User: I'd like to learn from a small binder, round by round. The target is a DNA-binding transcriptional regulator of the MarR family from Actinacidiphila alni, possibly a single domain of it.
Target sequence: MTEESTDPTAELLELARQMSEPIRRLSVLWSRAQTRVNPQLSTQQMRVLEGVDASPGVNLTSLAKTLDLGVPAASRLCDRLEAAGLLDRRGSAHNRREITLATTGRGRDLLEKVSAQRRSDLAAVLRDLTPRRRRELLRALQALQECLP
Starting binder, 71 residues: SADERGRAYLERLLGEFVREYERRRPGMSEAERVALFRRQRRELVREGRARGASEDSIFEVLMALFRAIFP

Here is the predicted structure of the unmutated complex.
């Protein structure tokens, strides 16, 4: 039995396979935070609100592309969020036909509540790790983040 | 308190609206639902303020209306 026969690509695929269930479970934890915050938004409503907050002044077409949504679907979600007072639509100063988007104070407050809930949920899980393992995990995640698109 | 009484009034208005909405919602377009939401929002805000409901209580009832129309 020799290590020379091991395919480096096959080793990465096996490691990725082993990571899949932990990643899935973490994504469930992350997604559940918004159900614990009032008012509750649907997953797609939350994605739109977060996307606008991350890029204030983004236009509808760019937002739809970033979220991998059709423009009509993105438009309907934005109409709903604007009607709820979580989002503002504006004409661009340079092009009045271009619609740009920004979060309102209510929208930002809701996002902060969700963010705080996510931090609390994660902290509860991290409590079961040693301080050394917490630091190792953080460093590994930060390294991975630098590799993501 | 005035906020508790105003909030309770708004919740009753919401309940009445939801019952009527459930009868009508088949066949409503997206634009019709948005327009309906905006009309009910205006009423809830006006009535809530007139009865001393806090802005937070008005907003929470408004979001319950939002979820009813846009689940």
């Amino acid at each position: 039995m020799t290590e020379e026969s091991t395919d480096p690509t096959a080793e990465l695929l096996e490691l990725a396979r082993q990571m899949s269930e932990p990643i899935r479970r973490l994504s469930v934890l992350w997604s559940r935070a918004q159900t614990r915050v009032n008012p509750q938004l649907s997953t797609q409503q939350m994605r739109v609100l977060e996307g606008v907050d991350a890029s204030p002044g983004v236009n509808l077409t760019s937002l739809a592309k970033t979220l991998d949504l059709g423009v009509p679907a993105a438009s309907r979600l934005c109409d709903r969020l604007e009607a709820a007072g979580l989002l503002d639509r504006r004409g661009s100063a340079h092009n009045r036909r271009e619609i740009t988007l920004a979060t309102t104070g209510r929208g930002r407050d809701l996002l902060e509540k969700v963010s705080a809930q996510r931090r609390s949920d994660l902290a509860a899980v991290l409590r079961d790790l040693t301080p050394r393992r917490r630091r190792e995990l953080l460093r590994a995640l930060q390294a991975l983040q630098e590799c993501l698109p | 308190s005035a906020d508790e009484r105003g909030r309770a009034y708004l919740e009753r208005l919401l309940g009445e609206f939801v019952r009527e909405y459930e009868r009508r919602r088949p066949g409503m377009s997206e634009a019709e639902r948005v327009a309906l939401f905006r009309r009910q929002r205006r009423e809830l805000v006006r009535e809530g303020r007139a009865r001393g409901a806090s802005e937070d209580s008005i907003f929470e009832v408004l979001m319950a209306l939002f979820r009813a129309i846009f689940p």
How does the starting design sit?

Expert: It lays two helices on the target. From helix 2, the binder's Glu30 packs on the target's Arg76 and salt-bridges its Arg80, Phe37 packs on Ala83 and Ala84, Arg38 salt-bridges Glu82, and Arg41 hydrogen-bonds the backbone of Ala83. From helix 3, Glu55 uses its own backbone to hydrogen-bond the target's Arg106, Asp56 salt-bridges that same arginine, and Phe59, Met63, Phe66 and Arg67 pack along the surface. Phe70, in the tail, packs on the target's Arg80. Structures and outcomes here are all computed: each verdict comes from how a structure prediction model scores the interface, and no experiment has confirmed any of them.

User: Take Asp56→Tyr first. Asp56 is the helix 3 residue salt-bridged to the target's Arg106. What does an aromatic ring do there?

Expert: The substitution is computed to be unfavorable, so the working design stays as it is. The model doesn't settle on a placement for Tyr56, so its contacts are unknown. The likely reason is charge: tyrosine has no negative charge to offer Arg106.

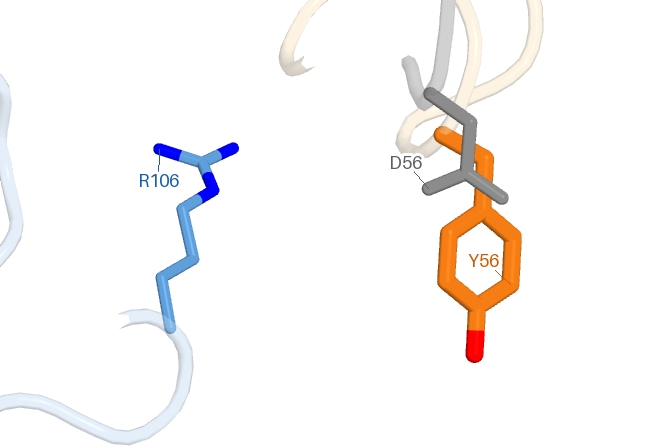
Asp56→Tyr beside the target's Arg106, with the old side chain in gray, the new one in orange and the target in blue. Dashes in these pictures mark polar contacts in a single prediction; a bond that most other predictions lack is treated as absent in the text.

User: Next, Arg41→His in helix 2. Arg41's side chain hydrogen-bonds the backbone of the target's Ala83. Can histidine stand in?

Expert: This one, too, is computed to be unfavorable and isn't kept. No reliable position emerges for His41. Histidine is shorter than arginine and mostly uncharged at neutral pH, so it probably makes a poorer partner for that backbone.

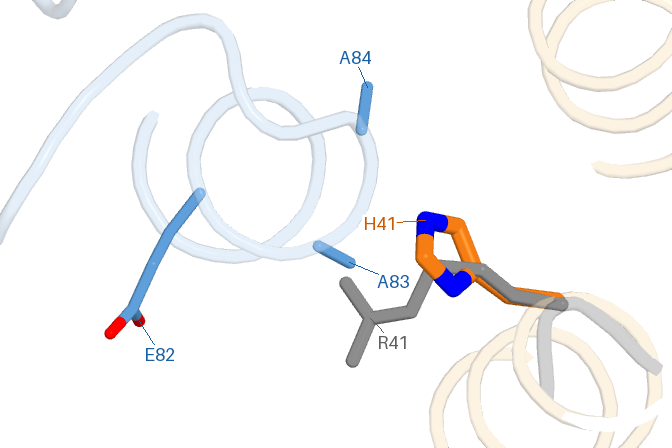
Arg41→His laid onto the earlier design's pose, near the target's Glu82, Ala83 and Ala84.

User: Now Phe59→His, in helix 3. The phenylalanine packs on the target's Pro39, Leu86 and Arg106.

Expert: Replacing it is computed to be unfavorable, and Phe59 remains. The histidine's pose is uncertain. Its ring is smaller and more polar than phenylalanine's, which presumably suits a contact with proline and leucine less well.

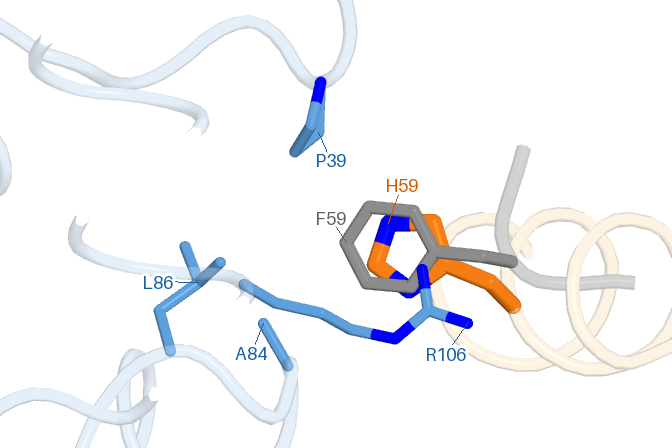
Phe59→His with the target's Pro39, Ala84, Leu86 and Arg106.

User: The next round makes four substitutions at once: Glu30→Leu, Phe37→Glu, Arg38→Leu and Phe59→Tyr. The old residues touch, in order, the target's Arg76 and Arg80; Ala83 and Ala84; Glu82; and Pro39, Leu86 and Arg106.

Expert: Together they are computed to be unfavorable, and the working design is unchanged. The model is unsure where any of the four new side chains goes. The set removes two charges that face opposite charges on the target and puts a new one beside two alanines, which may explain the loss, but the round can't divide the blame.

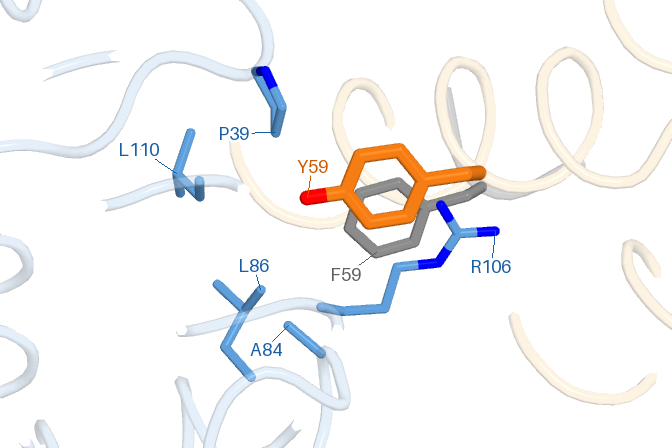
Phe59→Tyr, one of the four substitutions, laid onto the earlier design's pose with the target's Pro39, Ala84, Leu86, Arg106 and Leu110.

User: Another group: Ala2→Val in helix 1, Val34→Asp in helix 2, Met63→Asn in helix 3 and Phe70→Tyr in the tail. Ala2 and Val34 have no steady target contact, Met63 packs on the target's Pro39 and Ala84, and Phe70 packs on Arg80.

Expert: As a group they are computed to be unfavorable, and none is carried forward. The new contacts can't be read with confidence. Polar asparagine in place of greasy methionine against proline and alanine is a plausible contributor, though nothing here isolates it.

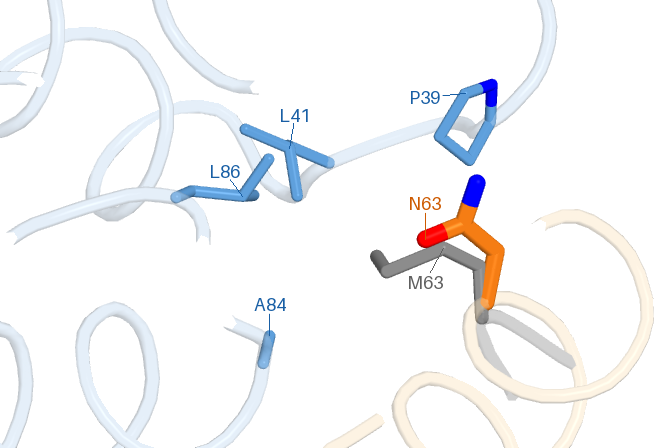
Met63→Asn laid onto the earlier design's pose, with the target's Pro39, Leu41, Ala84 and Leu86.

User: What about Phe37→Ala, Phe59→Leu, Ala64→Leu and Phe66→Asp together? Phe37 packs on the target's Ala83 and Ala84, Phe59 on Pro39, Leu86 and Arg106, and Phe66 on Gln45, Arg80 and Ala84. Ala64 has no steady contact.

Expert: That combination is computed to be unfavorable, so all four original residues stay. None of the replacements gets a trustworthy pose. Three aromatic rings disappear from the interface at once, and the lost packing probably matters, but the share of each is unknown.

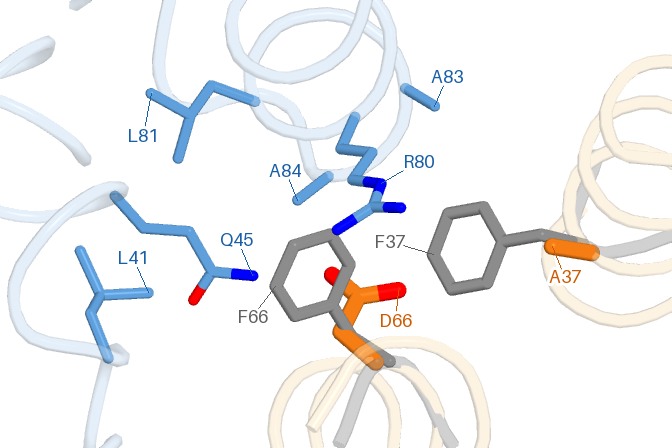
Phe66→Asp and Phe37→Ala laid onto the earlier design's pose, with the target's Leu41, Gln45, Arg80, Leu81, Ala83 and Ala84.

User: Consider Glu30→Met by itself. Glu30 packs on the target's Arg76 and salt-bridges Arg80.

Expert: Methionine is computed to be unfavorable here, and Glu30 is retained. Where Met30 would rest is unclear. It is similar in length to glutamate but uncharged, so the simplest inference is that a negative charge is worth having near these two arginines.

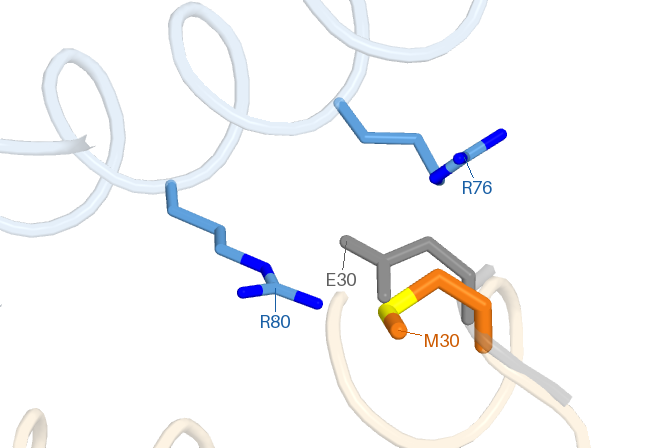
Glu30→Met laid onto the earlier design's pose, with the target's Arg76 and Arg80.

User: Then Phe66→Lys in helix 3, where the ring packs on the target's Gln45, Arg80 and Ala84.

Expert: The exchange is computed to be unfavorable, and the working design keeps its phenylalanine. Lys66 has no dependable placement. It would bring a positive charge close to the target's Arg80, where repulsion is likely, and it gives up the aromatic ring.

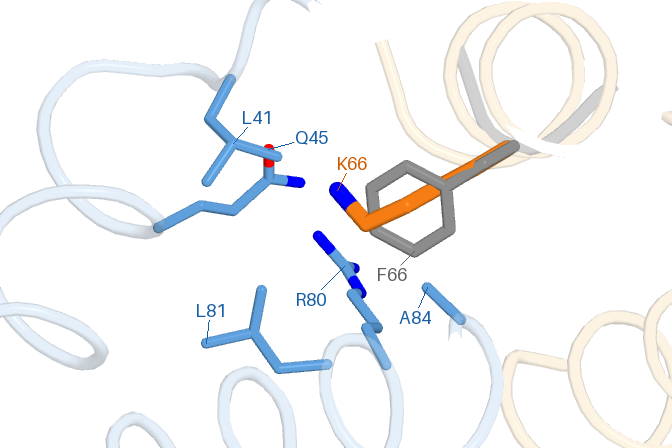
Phe66→Lys laid onto the earlier design's pose, with the target's Leu41, Gln45, Arg80, Leu81 and Ala84.

User: Glu60→Leu is a different case, since Glu60, in helix 3, has no steady contact with the target.

Expert: It is computed to be strongly favorable, and it becomes part of the working design. Leu60 now packs on the target's Asn38, and elsewhere the binder's Arg38 packs on Ala83. A nonpolar side chain probably gains more from lying against the surface here than a charged one without a partner.

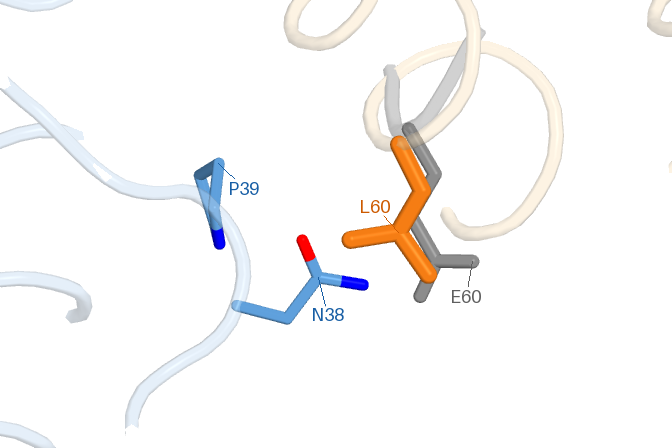
Glu60→Leu with the target's Asn38 and Pro39.

User: With Leu60 in place, the next round combines Arg38→Glu, Glu55→Asp, Leu60→Val and Phe70→Tyr. Arg38 packs on the target's Ala83, Glu55's backbone hydrogen-bonds Arg106, and Leu60 packs on Asn38. Phe70 packs on Arg80, and its backbone hydrogen-bonds Gln45.

Expert: The four together are computed to be strongly unfavorable, and the working design keeps Leu60 and the rest. The model can't place the new side chains convincingly. Glu38 would put a negative charge near the target's Glu82, a likely source of repulsion, but the other three changes may contribute.

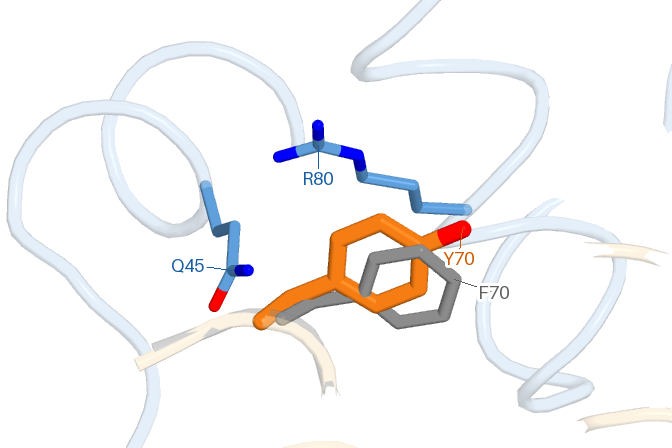
Phe70→Tyr, one of the four substitutions, laid onto the earlier design's pose with the target's Gln45 and Arg80.

User: Phe59 comes up again, this time as Phe59→Gly. It still packs on the target's Pro39, Leu86 and Arg106.

Expert: Glycine is computed to be strongly unfavorable, and Phe59 stays. No confident arrangement replaces the old one. Glycine has no side chain to fill the space, so the loss of packing is the natural explanation.

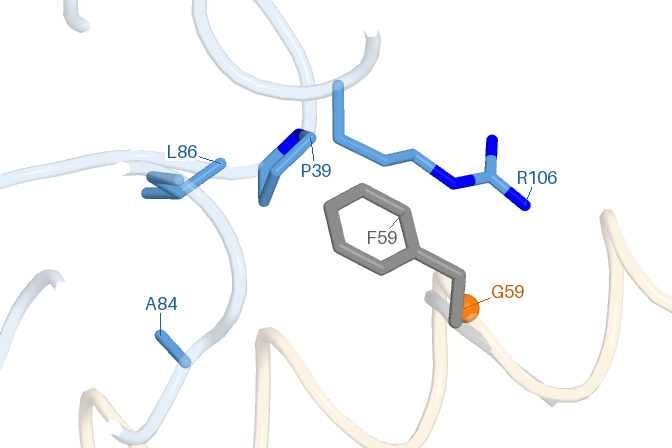
Phe59→Gly laid onto the earlier design's pose, with the target's Pro39, Ala84, Leu86 and Arg106.

User: And Arg38→Val alone? Arg38 packs on the target's Ala83.

Expert: Valine is computed to be strongly unfavorable, so the arginine remains. Val38's contacts are left unresolved. Valine is shorter and lacks the positive charge that suits a place near the target's Glu82, which probably accounts for the result.

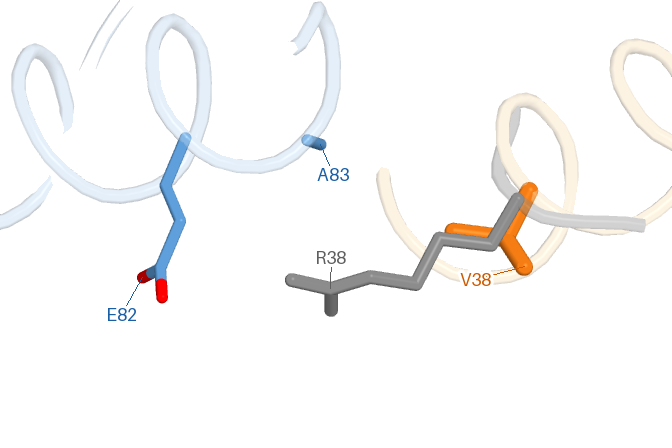
Arg38→Val with the target's Glu82 and Ala83.

User: Phe37→Trp keeps an aromatic ring against the target's Ala83 and Ala84, but a larger one.

Expert: Even so, it is computed to be strongly unfavorable and isn't adopted. Trp37 gets no settled pose. The extra bulk may not fit where phenylalanine does, though that rests on size alone, not on any contact seen.

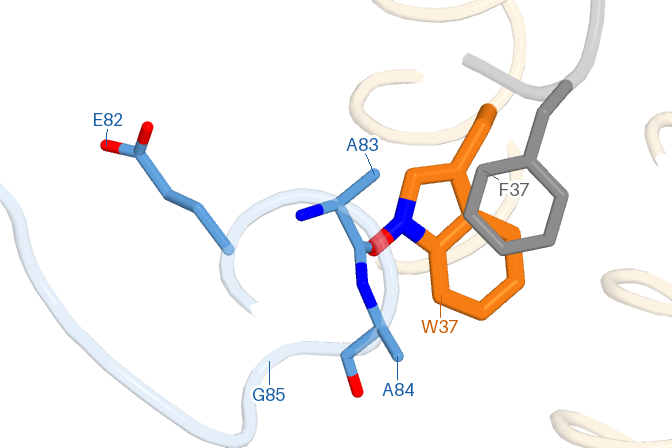
Phe37→Trp with the target's Glu82, Ala83, Ala84 and Gly85.

User: Phe66→Tyr is subtler still: the same ring with a hydroxyl added. Phe66 packs on the target's Gln45, Arg80 and Ala84.

Expert: Small as it looks, the change is computed to be strongly unfavorable, and Phe66 is kept. Tyr66 can't be positioned with confidence. The added hydroxyl is polar and takes up room, and either could disturb the packing.

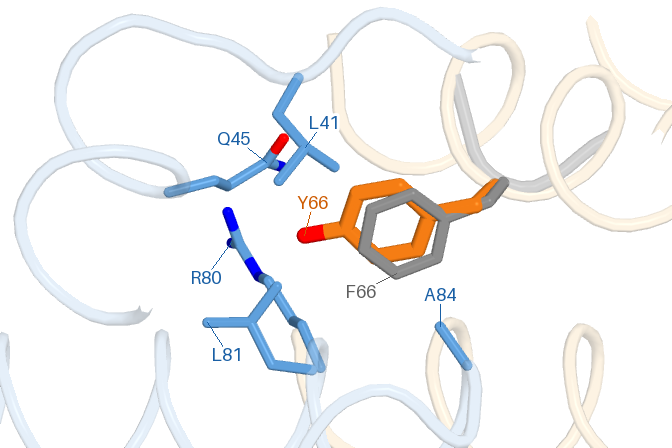
Phe66→Tyr laid onto the earlier design's pose, with the target's Leu41, Gln45, Arg80, Leu81 and Ala84.

User: Arg41→Lys returns to the side chain that hydrogen-bonds the backbone of the target's Ala83.

Expert: Lysine is computed to be favorable, and the working design takes it on. Lys41 makes the same hydrogen bond to Ala83's backbone. Both residues are long and positively charged, which fits the contact being preserved, but the contacts don't show why lysine comes out ahead.

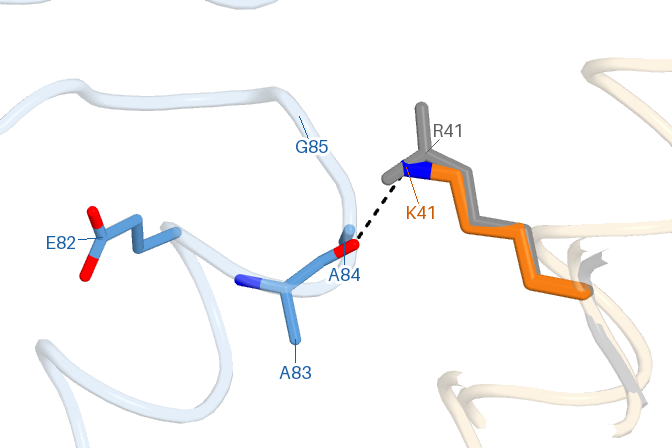
Arg41→Lys with the target's Glu82, Ala83, Ala84 and Gly85.

User: From there, try Arg38→Tyr, Lys41→Glu, Asp56→Trp and Phe59→Leu as one set. Arg38 packs on the target's Ala83, Lys41 hydrogen-bonds that residue's backbone, Asp56 salt-bridges Arg106, and Phe59 packs on Pro39, Leu86 and Arg106.

Expert: The set is computed to be strongly unfavorable, and Lys41 stays along with the other three. None of the new contacts can be trusted. Three of the changes remove a charge or reverse it, which likely hurts, but the individual effects can't be separated.

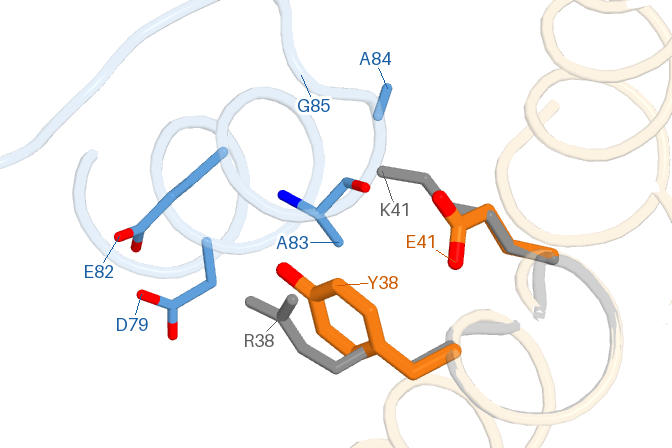
Arg38→Tyr and Lys41→Glu laid onto the earlier design's pose, with the target's Asp79, Glu82, Ala83, Ala84 and Gly85.

User: Now a milder-looking mix: Met28→Leu in a loop, Glu30→Asp in helix 2, and Leu62→Val and Ile69→Met in helix 3. Glu30 packs on the target's Arg76 and salt-bridges Arg80, Leu62 only grazes Ala84, and the other two have no steady contact.

Expert: The mix is computed to be favorable, and all four changes enter the working design. Asp30 still packs on the target's Arg76 and now salt-bridges both Arg76 and Arg80. Leu28, Val62 and Met69 make no steady contact. The added salt bridge is a reasonable explanation, but with four changes made together, none can claim the gain.

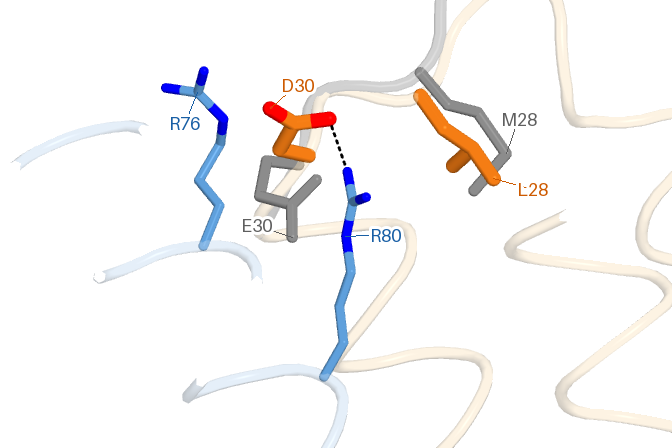
Glu30→Asp and Met28→Leu with the target's Arg76 and Arg80.

User: Building on that, the next set is Val34→Ile, Phe37→Met, Asp56→Gly and Phe66→Lys. Val34 has only slight contact with the target's Asp79, Arg80 and Ala83. Phe37 packs on Ala83 and Ala84, Asp56 salt-bridges Arg106, and Phe66 packs on Leu41, Gln45, Arg80 and Ala84.

Expert: This set is computed to be strongly unfavorable, and the working design stands. The model reaches no firm pose for the replacements. Two aromatic rings and the negative charge facing Arg106 are lost together, which probably explains much of it without showing which loss weighs most.

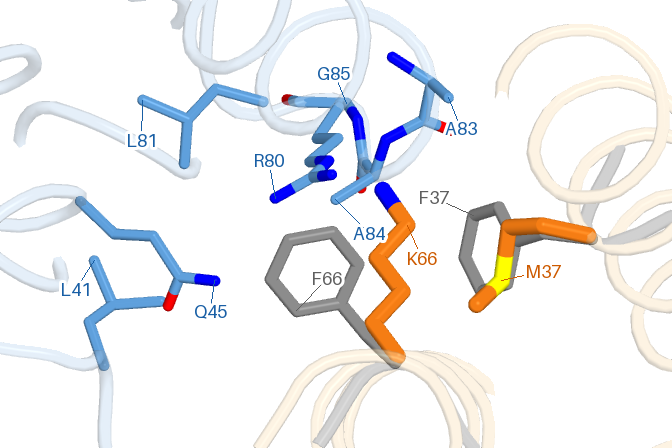
Phe66→Lys and Phe37→Met laid onto the earlier design's pose, with the target's Leu41, Gln45, Arg80, Leu81, Ala83, Ala84 and Gly85.

User: Which design is the overall best, and how does it differ from the start?

Expert: It is the working design carrying Glu60→Leu, Arg41→Lys, Met28→Leu, Glu30→Asp, Leu62→Val and Ile69→Met. Compared with the starting design, it is computed to be strongly favorable, with a confidently predicted interface.
Final sequence: SADERGRAYLERLLGEFVREYERRRPGLSDAERVALFRRQKRELVREGRARGASEDSIFLVVMALFRAMFP

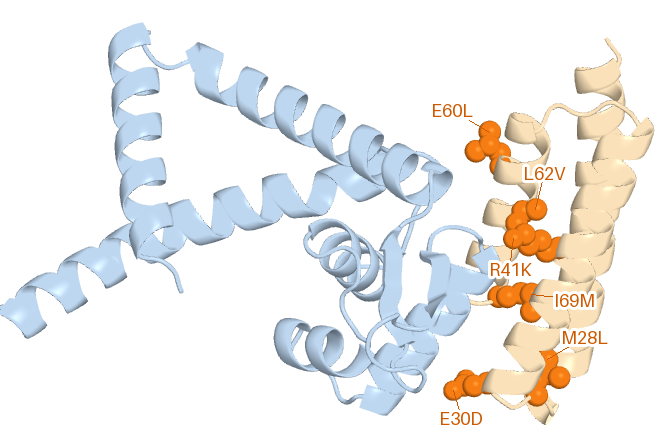
The whole final complex, with the target in pale blue, the binder in pale orange, and the side chains that differ from the start as orange spheres.

User: So what does this target want from a binder?

Expert: The predictions favor matching charge at the edges and nonpolar packing between. Facing the target's Arg76 and Arg80, position 30 wants an acid: methionine alone is unfavorable, while aspartate appears only in a favorable group. Position 56 also wants a negative charge, for Arg106; tyrosine fails alone, and tryptophan and glycine fail in groups.

Near the target's Glu82 and Ala83, position 38 favors arginine. Valine fails alone, and leucine, glutamate and tyrosine fail in company. Position 41 wants a long, positive side chain that reaches Ala83's backbone, with lysine ahead of arginine and histidine behind both.

Positions 37, 59 and 66 carry the aromatic packing, and phenylalanine is the best residue tried at each. Tryptophan is too much of a change at 37, as are histidine or glycine at 59 and lysine or tyrosine at 66. Leucine at 60, against the target's Asn38, accompanies the largest predicted gain from a single substitution. Methionine at 63 and phenylalanine at 70 also pack on the target, but their replacements are tested only in groups, so their importance is less certain.

What to avoid, then, is a positive charge at 66 near Arg80, the loss of an acid facing an arginine, and polar or poorly sized replacements among the phenylalanines. One open question is the binder's Arg33, which sits close to the target's Arg80 with the same charge and is never varied here.